# Tuning a nanobody against PhoU

The target is PhoU, a phosphate-specific transport system accessory protein from Parvularcula. The site is a helical surface where small and hydrophobic side chains lie alongside acidic residues and arginines.

Target sequence: MNQADGADRESRMPFGLLKSVAGRLDKVDIALATMGGLVEQQVADAIAAFERGDVLLAEEVRLRDTEVDRHERLIEREVVAILEDRRPGGESLRRAMTAIKLAAEMERVGDLSKNIAKRTTVLADLEDIDATRRVVPTVARMGRRALTQFGESLDSLFRGNAAAALAVREADDQIDDLYNSIFREILVSMGQYAAGVLMGTHLVFVAKNFERIGDHATNIAERVHYTLTGEELTEERPKTDTTSVTALSSV

Starting nanobody: ELQLVESGGGLVQAGGSLTVSCAASGSTFLAYFLGWSRQAPGKERELVAEIRSVSRTNYADTVKGRFTISRDNAKNTLYLQMNSLKPEDTAMYYCAASYFSDWSASNYQYWGQGTQVTVSG

Folding the sequences together gives this model.
Amino acid sequence: MNQADGADRESRMPFGLLKSVAGRLDKVDIALATMGGLVEQQVADAIAAFERGDVLLAEEVRLRDTEVDRHERLIEREVVAILEDRRPGGESLRRAMTAIKLAAEMERVGDLSKNIAKRTTVLADLEDIDATRRVVPTVARMGRRALTQFGESLDSLFRGNAAAALAVREADDQIDDLYNSIFREILVSMGQYAAGVLMGTHLVFVAKNFERIGDHATNIAERVHYTLTGEELTEERPKTDTTSVTALSSV
Amino acid sequence: ELQLVESGGGLVQAGGSLTVSCAASGSTFLAYFLGWSRQAPGKERELVAEIRSVSRTNYADTVKGRFTISRDNAKNTLYLQMNSLKPEDTAMYYCAASYFSDWSASNYQYWGQGTQVTVSG
Repeated sequence: MNQADGADRESRMPFGLLKSVAGRLDKVDIALATMGGLVEQQVADAIAAFERGDVLLAEEVRLRDTEVDRHERLIEREVVAILEDRRPGGESLRRAMTAIKLAAEMERVGDLSKNIAKRTTVLADLEDIDATRRVVPTVARMGRRALTQFGESLDSLFRGNAAAALAVREADDQIDDLYNSIFREILVSMGQYAAGVLMGTHLVFVAKNFERIGDHATNIAERVHYTLTGEELTEERPKTDTTSVTALSSV
Repeated sequence: ELQLVESGGGLVQAGGSLTVSCAASGSTFLAYFLGWSRQAPGKERELVAEIRSVSRTNYADTVKGRFTISRDNAKNTLYLQMNSLKPEDTAMYYCAASYFSDWSASNYQYWGQGTQVTVSG
């Protein structure tokens, strides 16, 4: 076991993010933890549905997104109740607003998972073009890396570990590099096999959604780090995504 | 209030395998870090495996590679698959839950009554 970073291993979220206050912040903490677990499951299931072409599992992912939305609304309602019952206080207000921002990031990841599931259903109906289909395992592998990053961002939050949060941010460029490589591979396939253009287009969107999941994981980690240390991660992280201005990235 | 009930303990030969399980009732299962601790006679309780809401896991070095923790959120059930069991694994095994964890048994808030695992040489 590595030597422990004592400051980073402090008990419960004592740095103010999820510190328990008289009941209502406990409810917010529970809702955040539940929402995080649900969204993690949504990403995992979306990847599995995509890789296997499993339309039934894709439909389950799409339907369960309403539960993600419910948890976000619950957090918003509890934060409003905190604001109504308390004098404006710096620390309590900042913790409540941080919870809303974290829930928003998680909801975005849930939406991206739903979109991947929608494209899985479309892809299952398309004529199978071998050269384009061969990209699917690589896109799924990108998805699993994004899921790992998202899970690590949630772990940094629920363990109160600033070093873990920093590590999540430093790993993000690997997903961007992988996305750029997959994007180029799909474009080459589409140029060689005109019949694969529609399938390739959907695969690019799936890959982009996985890349965006990584971005949201990084946003979560940056907020966790700031909350725990008071220091902003202001140094620009490497960005290698050069595909966002292409017509293929539009919805 | 969350309640945890372990089952599946028993006697097994060294080198054998055993799965213990923990049924949870009461509160939202997804909100918890879930873990397995063990306590051998005369020793302090130690955390051997931990899982958050999906397949994010940690293991004590003494069980890494041999034990696998998993959870079935639809059934509100936690599992510990124990392979290549050794006499040193003989202990009372406890299921535990907490909203927060820093890989310490002392931070776990809810505990089951335990299930005995005995490994004979």

None of these binders has been made or assayed, and all structures and outcomes are computed. Numbering runs sequentially along each chain, without an antibody scheme.

In the starting model, the nanobody's CDR2 loop supplies the salt bridges: Glu50 to PhoU's Arg159, Arg52 to its Glu40 and Arg56 to its Asp155. Aromatic residues in CDR1 and CDR3 add hydrophobic packing. Each variant is built on and compared with the parent, the best design so far.

## 1. R52T+V54Y

The CDR2 pair R52T+V54Y underperforms in silico. The parent's Arg52 pairs with PhoU's Glu40 and rests against its Phe158, while Val54 has no lasting partner. Short, neutral threonine probably cannot replace arginine, but the variant has no reliable pose, and the bulky tyrosine may also matter.

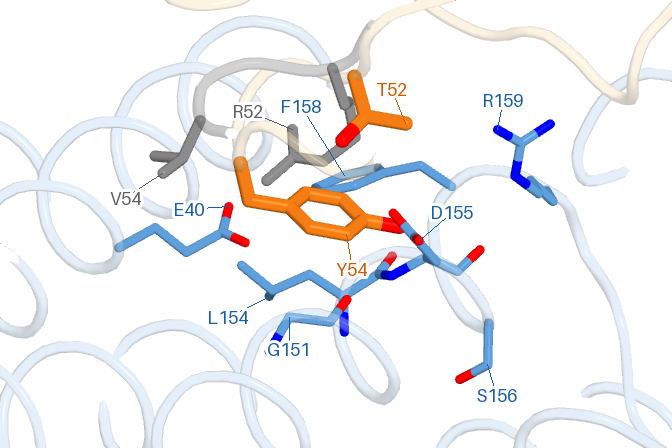
R52T and V54Y overlaid on the parent's pose, with old side chains gray, new ones orange and PhoU residues, including Glu40 and Phe158, blue. Here and below, any dashes link polar atoms that lie close in one sampled model; the text follows the consensus of the predictions, so the two can differ.

## 2. L30Q+F100H+D102N

With L30Q+F100H+D102N, the nanobody underperforms the parent in silico. Leu30 in CDR1 originally grazes PhoU's Ala33, Thr34 and Gly37. In CDR3, Phe100 lies against PhoU's Phe158, and Asp102 makes no consistent contact. Making hydrophobic positions more polar may cost packing, though the new arrangement is uncertain.

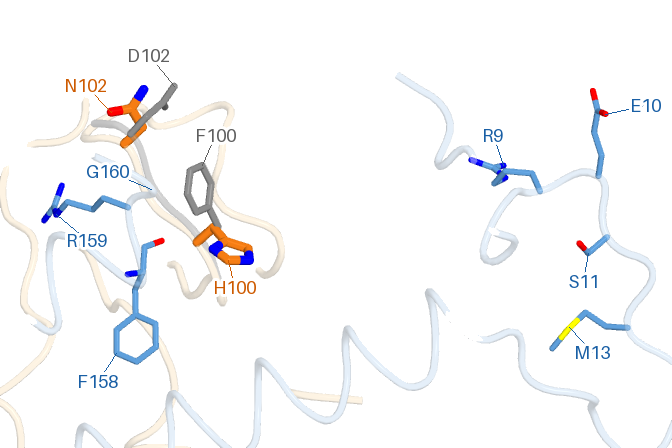
F100H and D102N near PhoU's Met13, Phe158 and Arg159.

## 3. R52E+Y99W

In silico, R52E+Y99W underperforms. Glutamate reverses the charge of the binder residue facing PhoU's Glu40, plausibly turning attraction into repulsion. Tryptophan enlarges the CDR3 side chain that meets PhoU's Ile30. With no dependable pose, the two effects remain entangled.

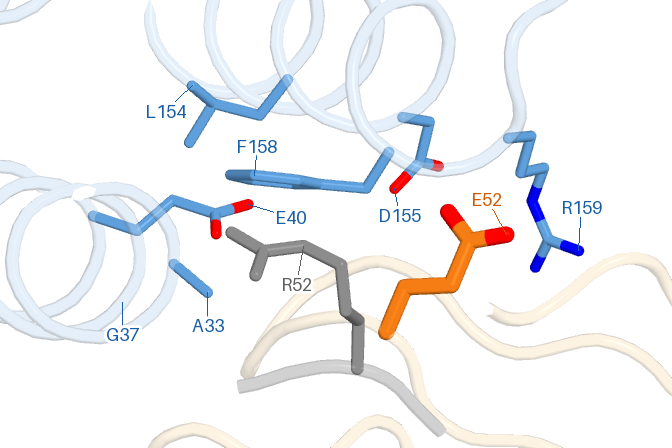
R52E overlaid on the parent's pose, near PhoU's Glu40 and Asp155.

## 4. L30Y+S53Q+S101D

The triple substitution L30Y+S53Q+S101D underperforms in silico. The parent's Ser53 in CDR2 hydrogen-bonds to PhoU's Glu40, and its Ser101 in CDR3 brushes the target's Phe158 and Arg159. All three replacements are larger, so crowding is possible, but their contacts cannot be assigned.

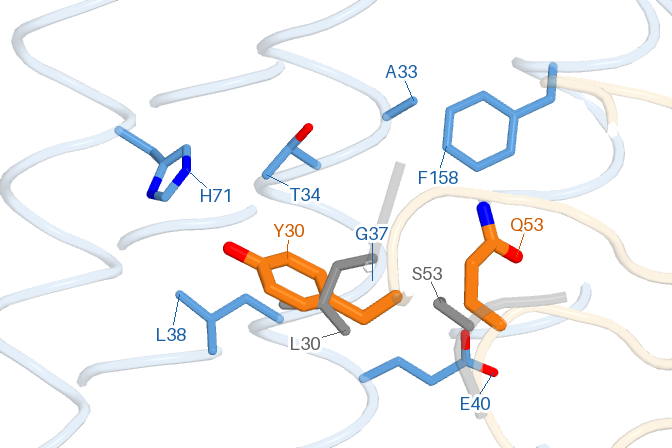
L30Y and S53Q beside PhoU's Thr34, Gly37 and Glu40.

## 5. F33Y+E50H

Combining F33Y+E50H gives a variant that underperforms in silico. Phe33 in CDR1, which sits against PhoU's Phe158, gains a hydroxyl, while the binder's Glu50 loses the charge that pairs with PhoU's Arg159. Either could hurt, and the modelled pose is too doubtful to say which.

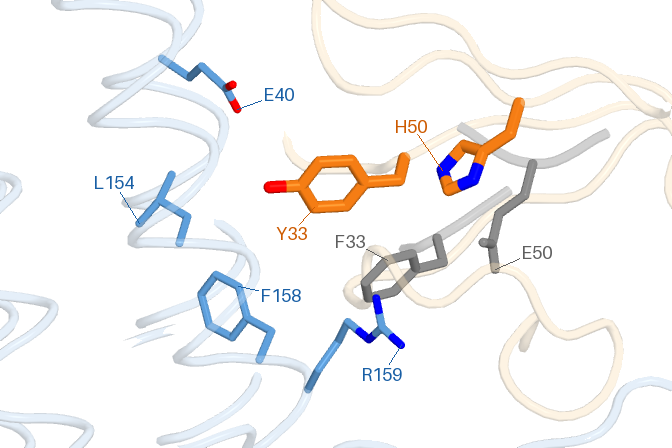
F33Y and E50H near PhoU's Phe158 and Arg159.

## 6. L30S+V54K

L30S+V54K underperforms in silico, so the starting design remains the parent. Serine shrinks a CDR1 side chain that only just reaches PhoU's Thr34 and Gly37, and lysine adds charge at an unengaged CDR2 position. Lost hydrophobic surface is one possible cause, although the variant cannot be placed reliably.

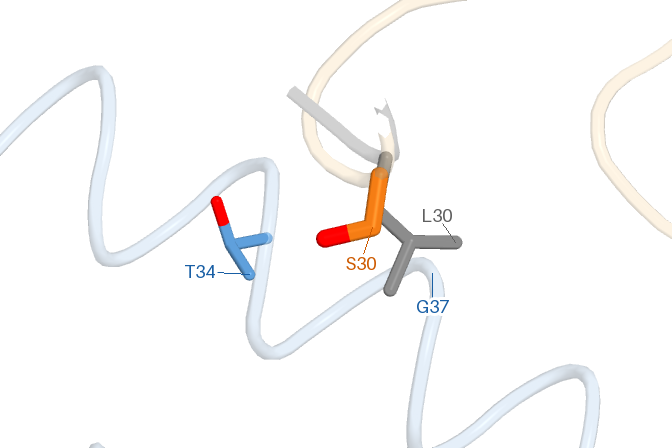
L30S beside PhoU's Thr34 and Gly37.

## 7. L30I+S101G

L30I+S101G outperforms in silico and becomes the parent. Where leucine made glancing contact, the binder's Ile30 nestles against PhoU's Gly37 and Leu38. Branching close to the backbone may suit the shallow surface that glycine leaves on a helix. In CDR3, Gly101 gains a backbone hydrogen bond to PhoU's Arg159, so either substitution could be responsible.

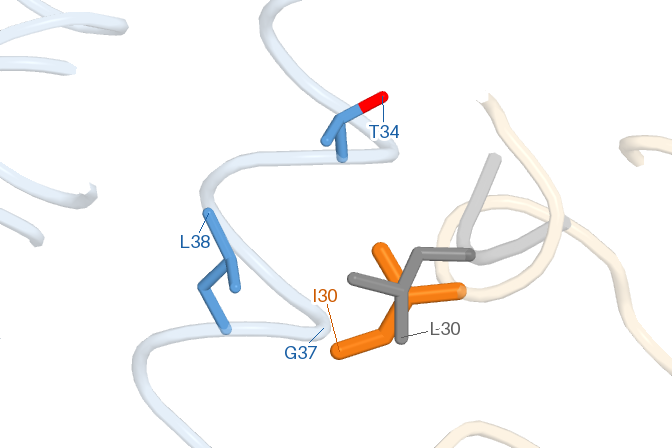
L30I with PhoU's Thr34, Gly37 and Leu38.

## 8. R52E+R56Y

In silico, R52E+R56Y underperforms by a wide margin. The parent's Arg52 pairs with PhoU's Glu40, while its Arg56 lies along the target's Gly151 and Glu152 and forms a salt bridge with Asp155. No trustworthy pose emerges, but removing both positive charges and adding a negative one is probably a poor match for this acidic patch.

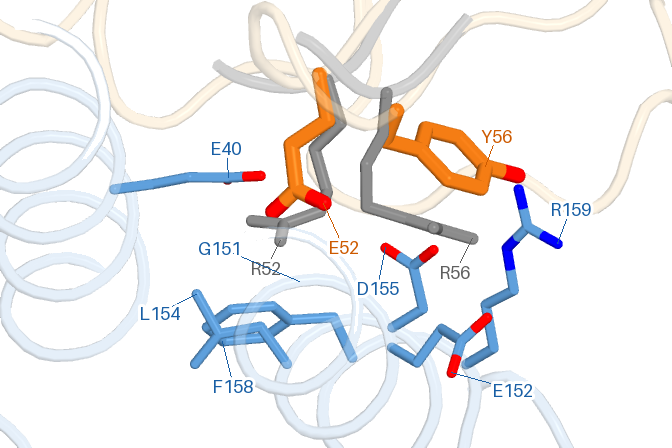
R52E and R56Y overlaid on the parent's pose, near PhoU's Glu40, Glu152 and Asp155.

## 9. I30M

On its own, I30M underperforms in silico. Methionine in CDR1 meets the same PhoU residues as isoleucine, Gly37 and Leu38, so the contacts do not explain the difference. Its more flexible chain may be costlier to hold in place.

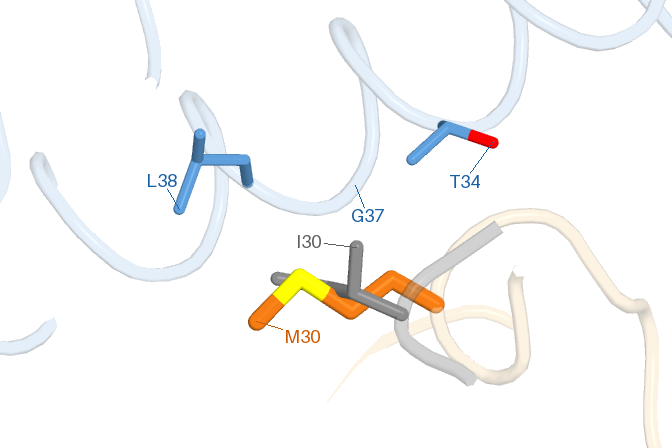
I30M beside PhoU's Gly37 and Leu38.

## 10. Y99L

The single substitution Y99L outperforms in silico and is carried forward. Both side chains at this CDR3 position lean on PhoU's Ile30, so no new partner accounts for the gain. A compact aliphatic group may simply fit better there than an aromatic ring.

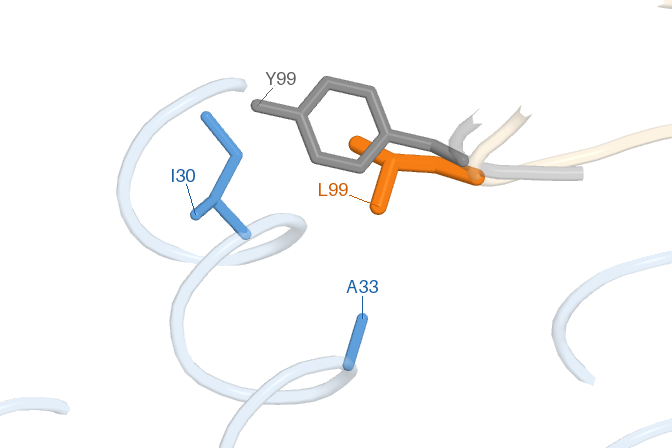
Y99L near PhoU's Ile30 and Ala33.

## 11. V54N+L99Y

V54N+L99Y heavily underperforms the parent in silico. The parent's Val54 now rests on PhoU's Gln41, and its Leu99 on PhoU's Ile30, while the variant's contacts are unresolved. Restoring tyrosine undoes the previous gain, and the size of the drop suggests that polar asparagine adds a cost of its own.

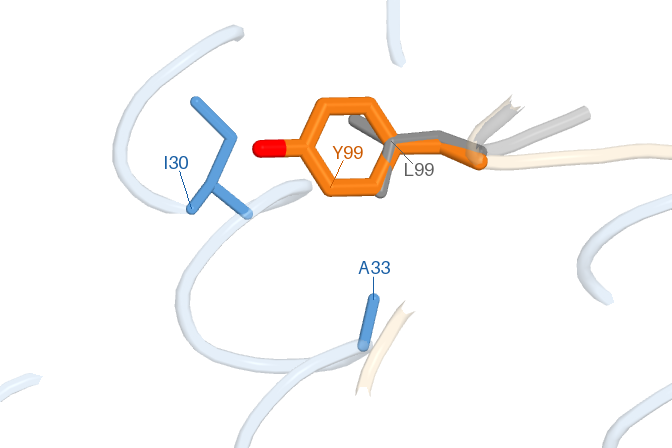
L99Y overlaid on the parent's pose, near PhoU's Ile30 and Ala33.

## 12. R52W

With R52W alone, the design underperforms in silico. In this parent, Arg52 forms its salt bridge with PhoU's Asp155, whereas tryptophan only skims the target's Asp155 and Arg159. Lost positive charge is the likely reason, consistent with the earlier threonine and glutamate variants.

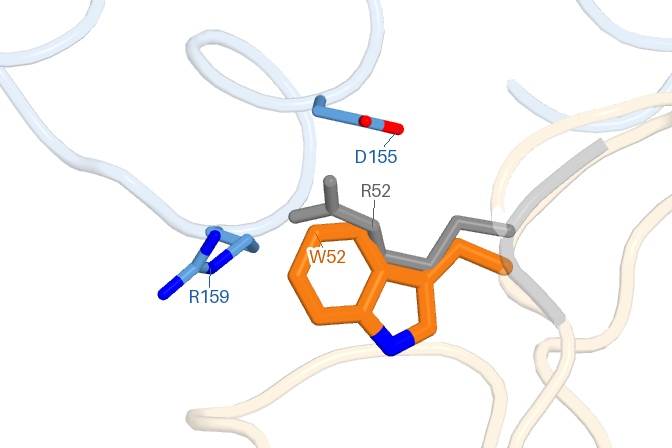
R52W beside PhoU's Asp155 and Arg159.

## 13. A31K+W103Y

The pair A31K+W103Y underperforms in silico. The parent's Ala31 in CDR1 tucks against PhoU's Ala33 and Thr34. The variant docks differently, with Lys31 just reaching the target's Phe158 and Arg159, and Tyr103 in CDR3 losing tryptophan's faint contact with that arginine. Lysine may be too long for alanine's niche, though its effect is not isolated.

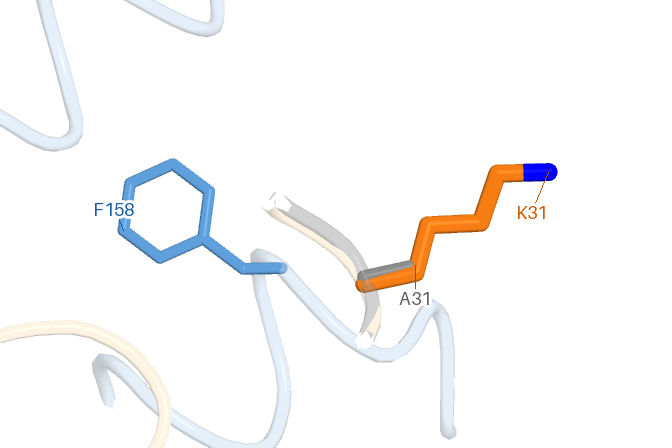
A31K near PhoU's Phe158, with the parent overlaid on the variant's pose.

## 14. S53G+F100G+G101S

In silico, S53G+F100G+G101S outperforms the parent, and all three substitutions are kept. The binder's Gly53 gives up serine's hydrogen bond to PhoU's Glu40. Its Gly100 loses phenylalanine's packing against the target's Met13, Phe15 and Asp29, and only grazes Phe158. The restored Ser101 keeps the backbone hydrogen bond to PhoU's Arg159.

Elsewhere, the binder's Arg52 gains packing against PhoU's Asp155, and its Val54 gains a backbone hydrogen bond to Glu40. The glycines may let the loops settle more favorably, but no single substitution can take the credit.

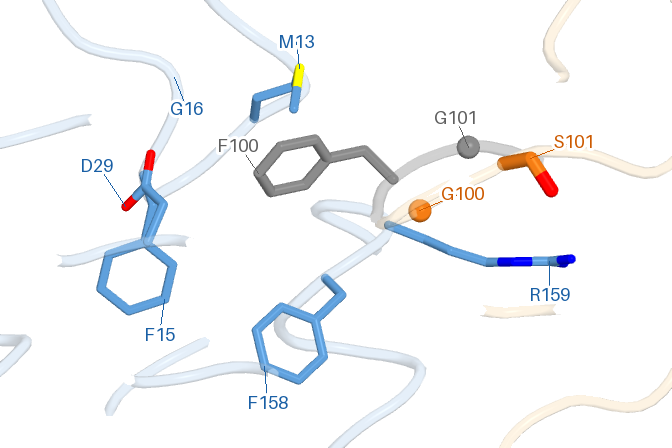
F100G and G101S with PhoU's Met13, Phe15, Phe158 and Arg159.

## What PhoU asks of a binder

Variant 14 is the best overall and far outperforms the start in silico. Its net substitutions are L30I+S53G+Y99L+F100G, and its interface is predicted with moderate confidence.

Final nanobody: ELQLVESGGGLVQAGGSLTVSCAASGSTFIAYFLGWSRQAPGKERELVAEIRGVSRTNYADTVKGRFTISRDNAKNTLYLQMNSLKPEDTAMYYCAASLGSDWSASNYQYWGQGTQVTVSG

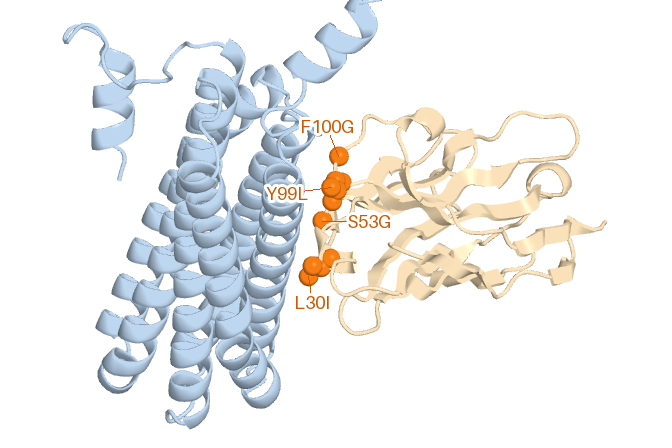
The final complex, with PhoU pale blue, the nanobody pale orange and side chains that differ from the start as orange spheres.

The predictions favor arginines at binder positions 52 and 56. Both pair with PhoU's Asp155, and Arg56 also reaches its Glu40, although Arg52 sits near the like-charged Arg159. They also favor compact hydrophobic residues: the binder's Ile30 and Ala31 against the target helix from Ala33 to Leu38, and its Val54 against PhoU's Glu40 and Gln41. Leucine is preferred to tyrosine at position 99, though it is not a main contact in the final model.

Around this core, the binder's aromatic Phe33 covers PhoU's Asp155, Phe158 and Arg159, and its acidic Asp102 pairs with PhoU's Arg12. Binder positions 54 and 101 supply backbone hydrogen bonds, with glycine accommodated next door at 53 and 100.

The models argue against replacing the CDR2 arginines, especially with an acid, and against methionine at position 30. More tentatively, since these changes come only in combinations, they disfavor polar residues at 30 and 54 and a long side chain at 31.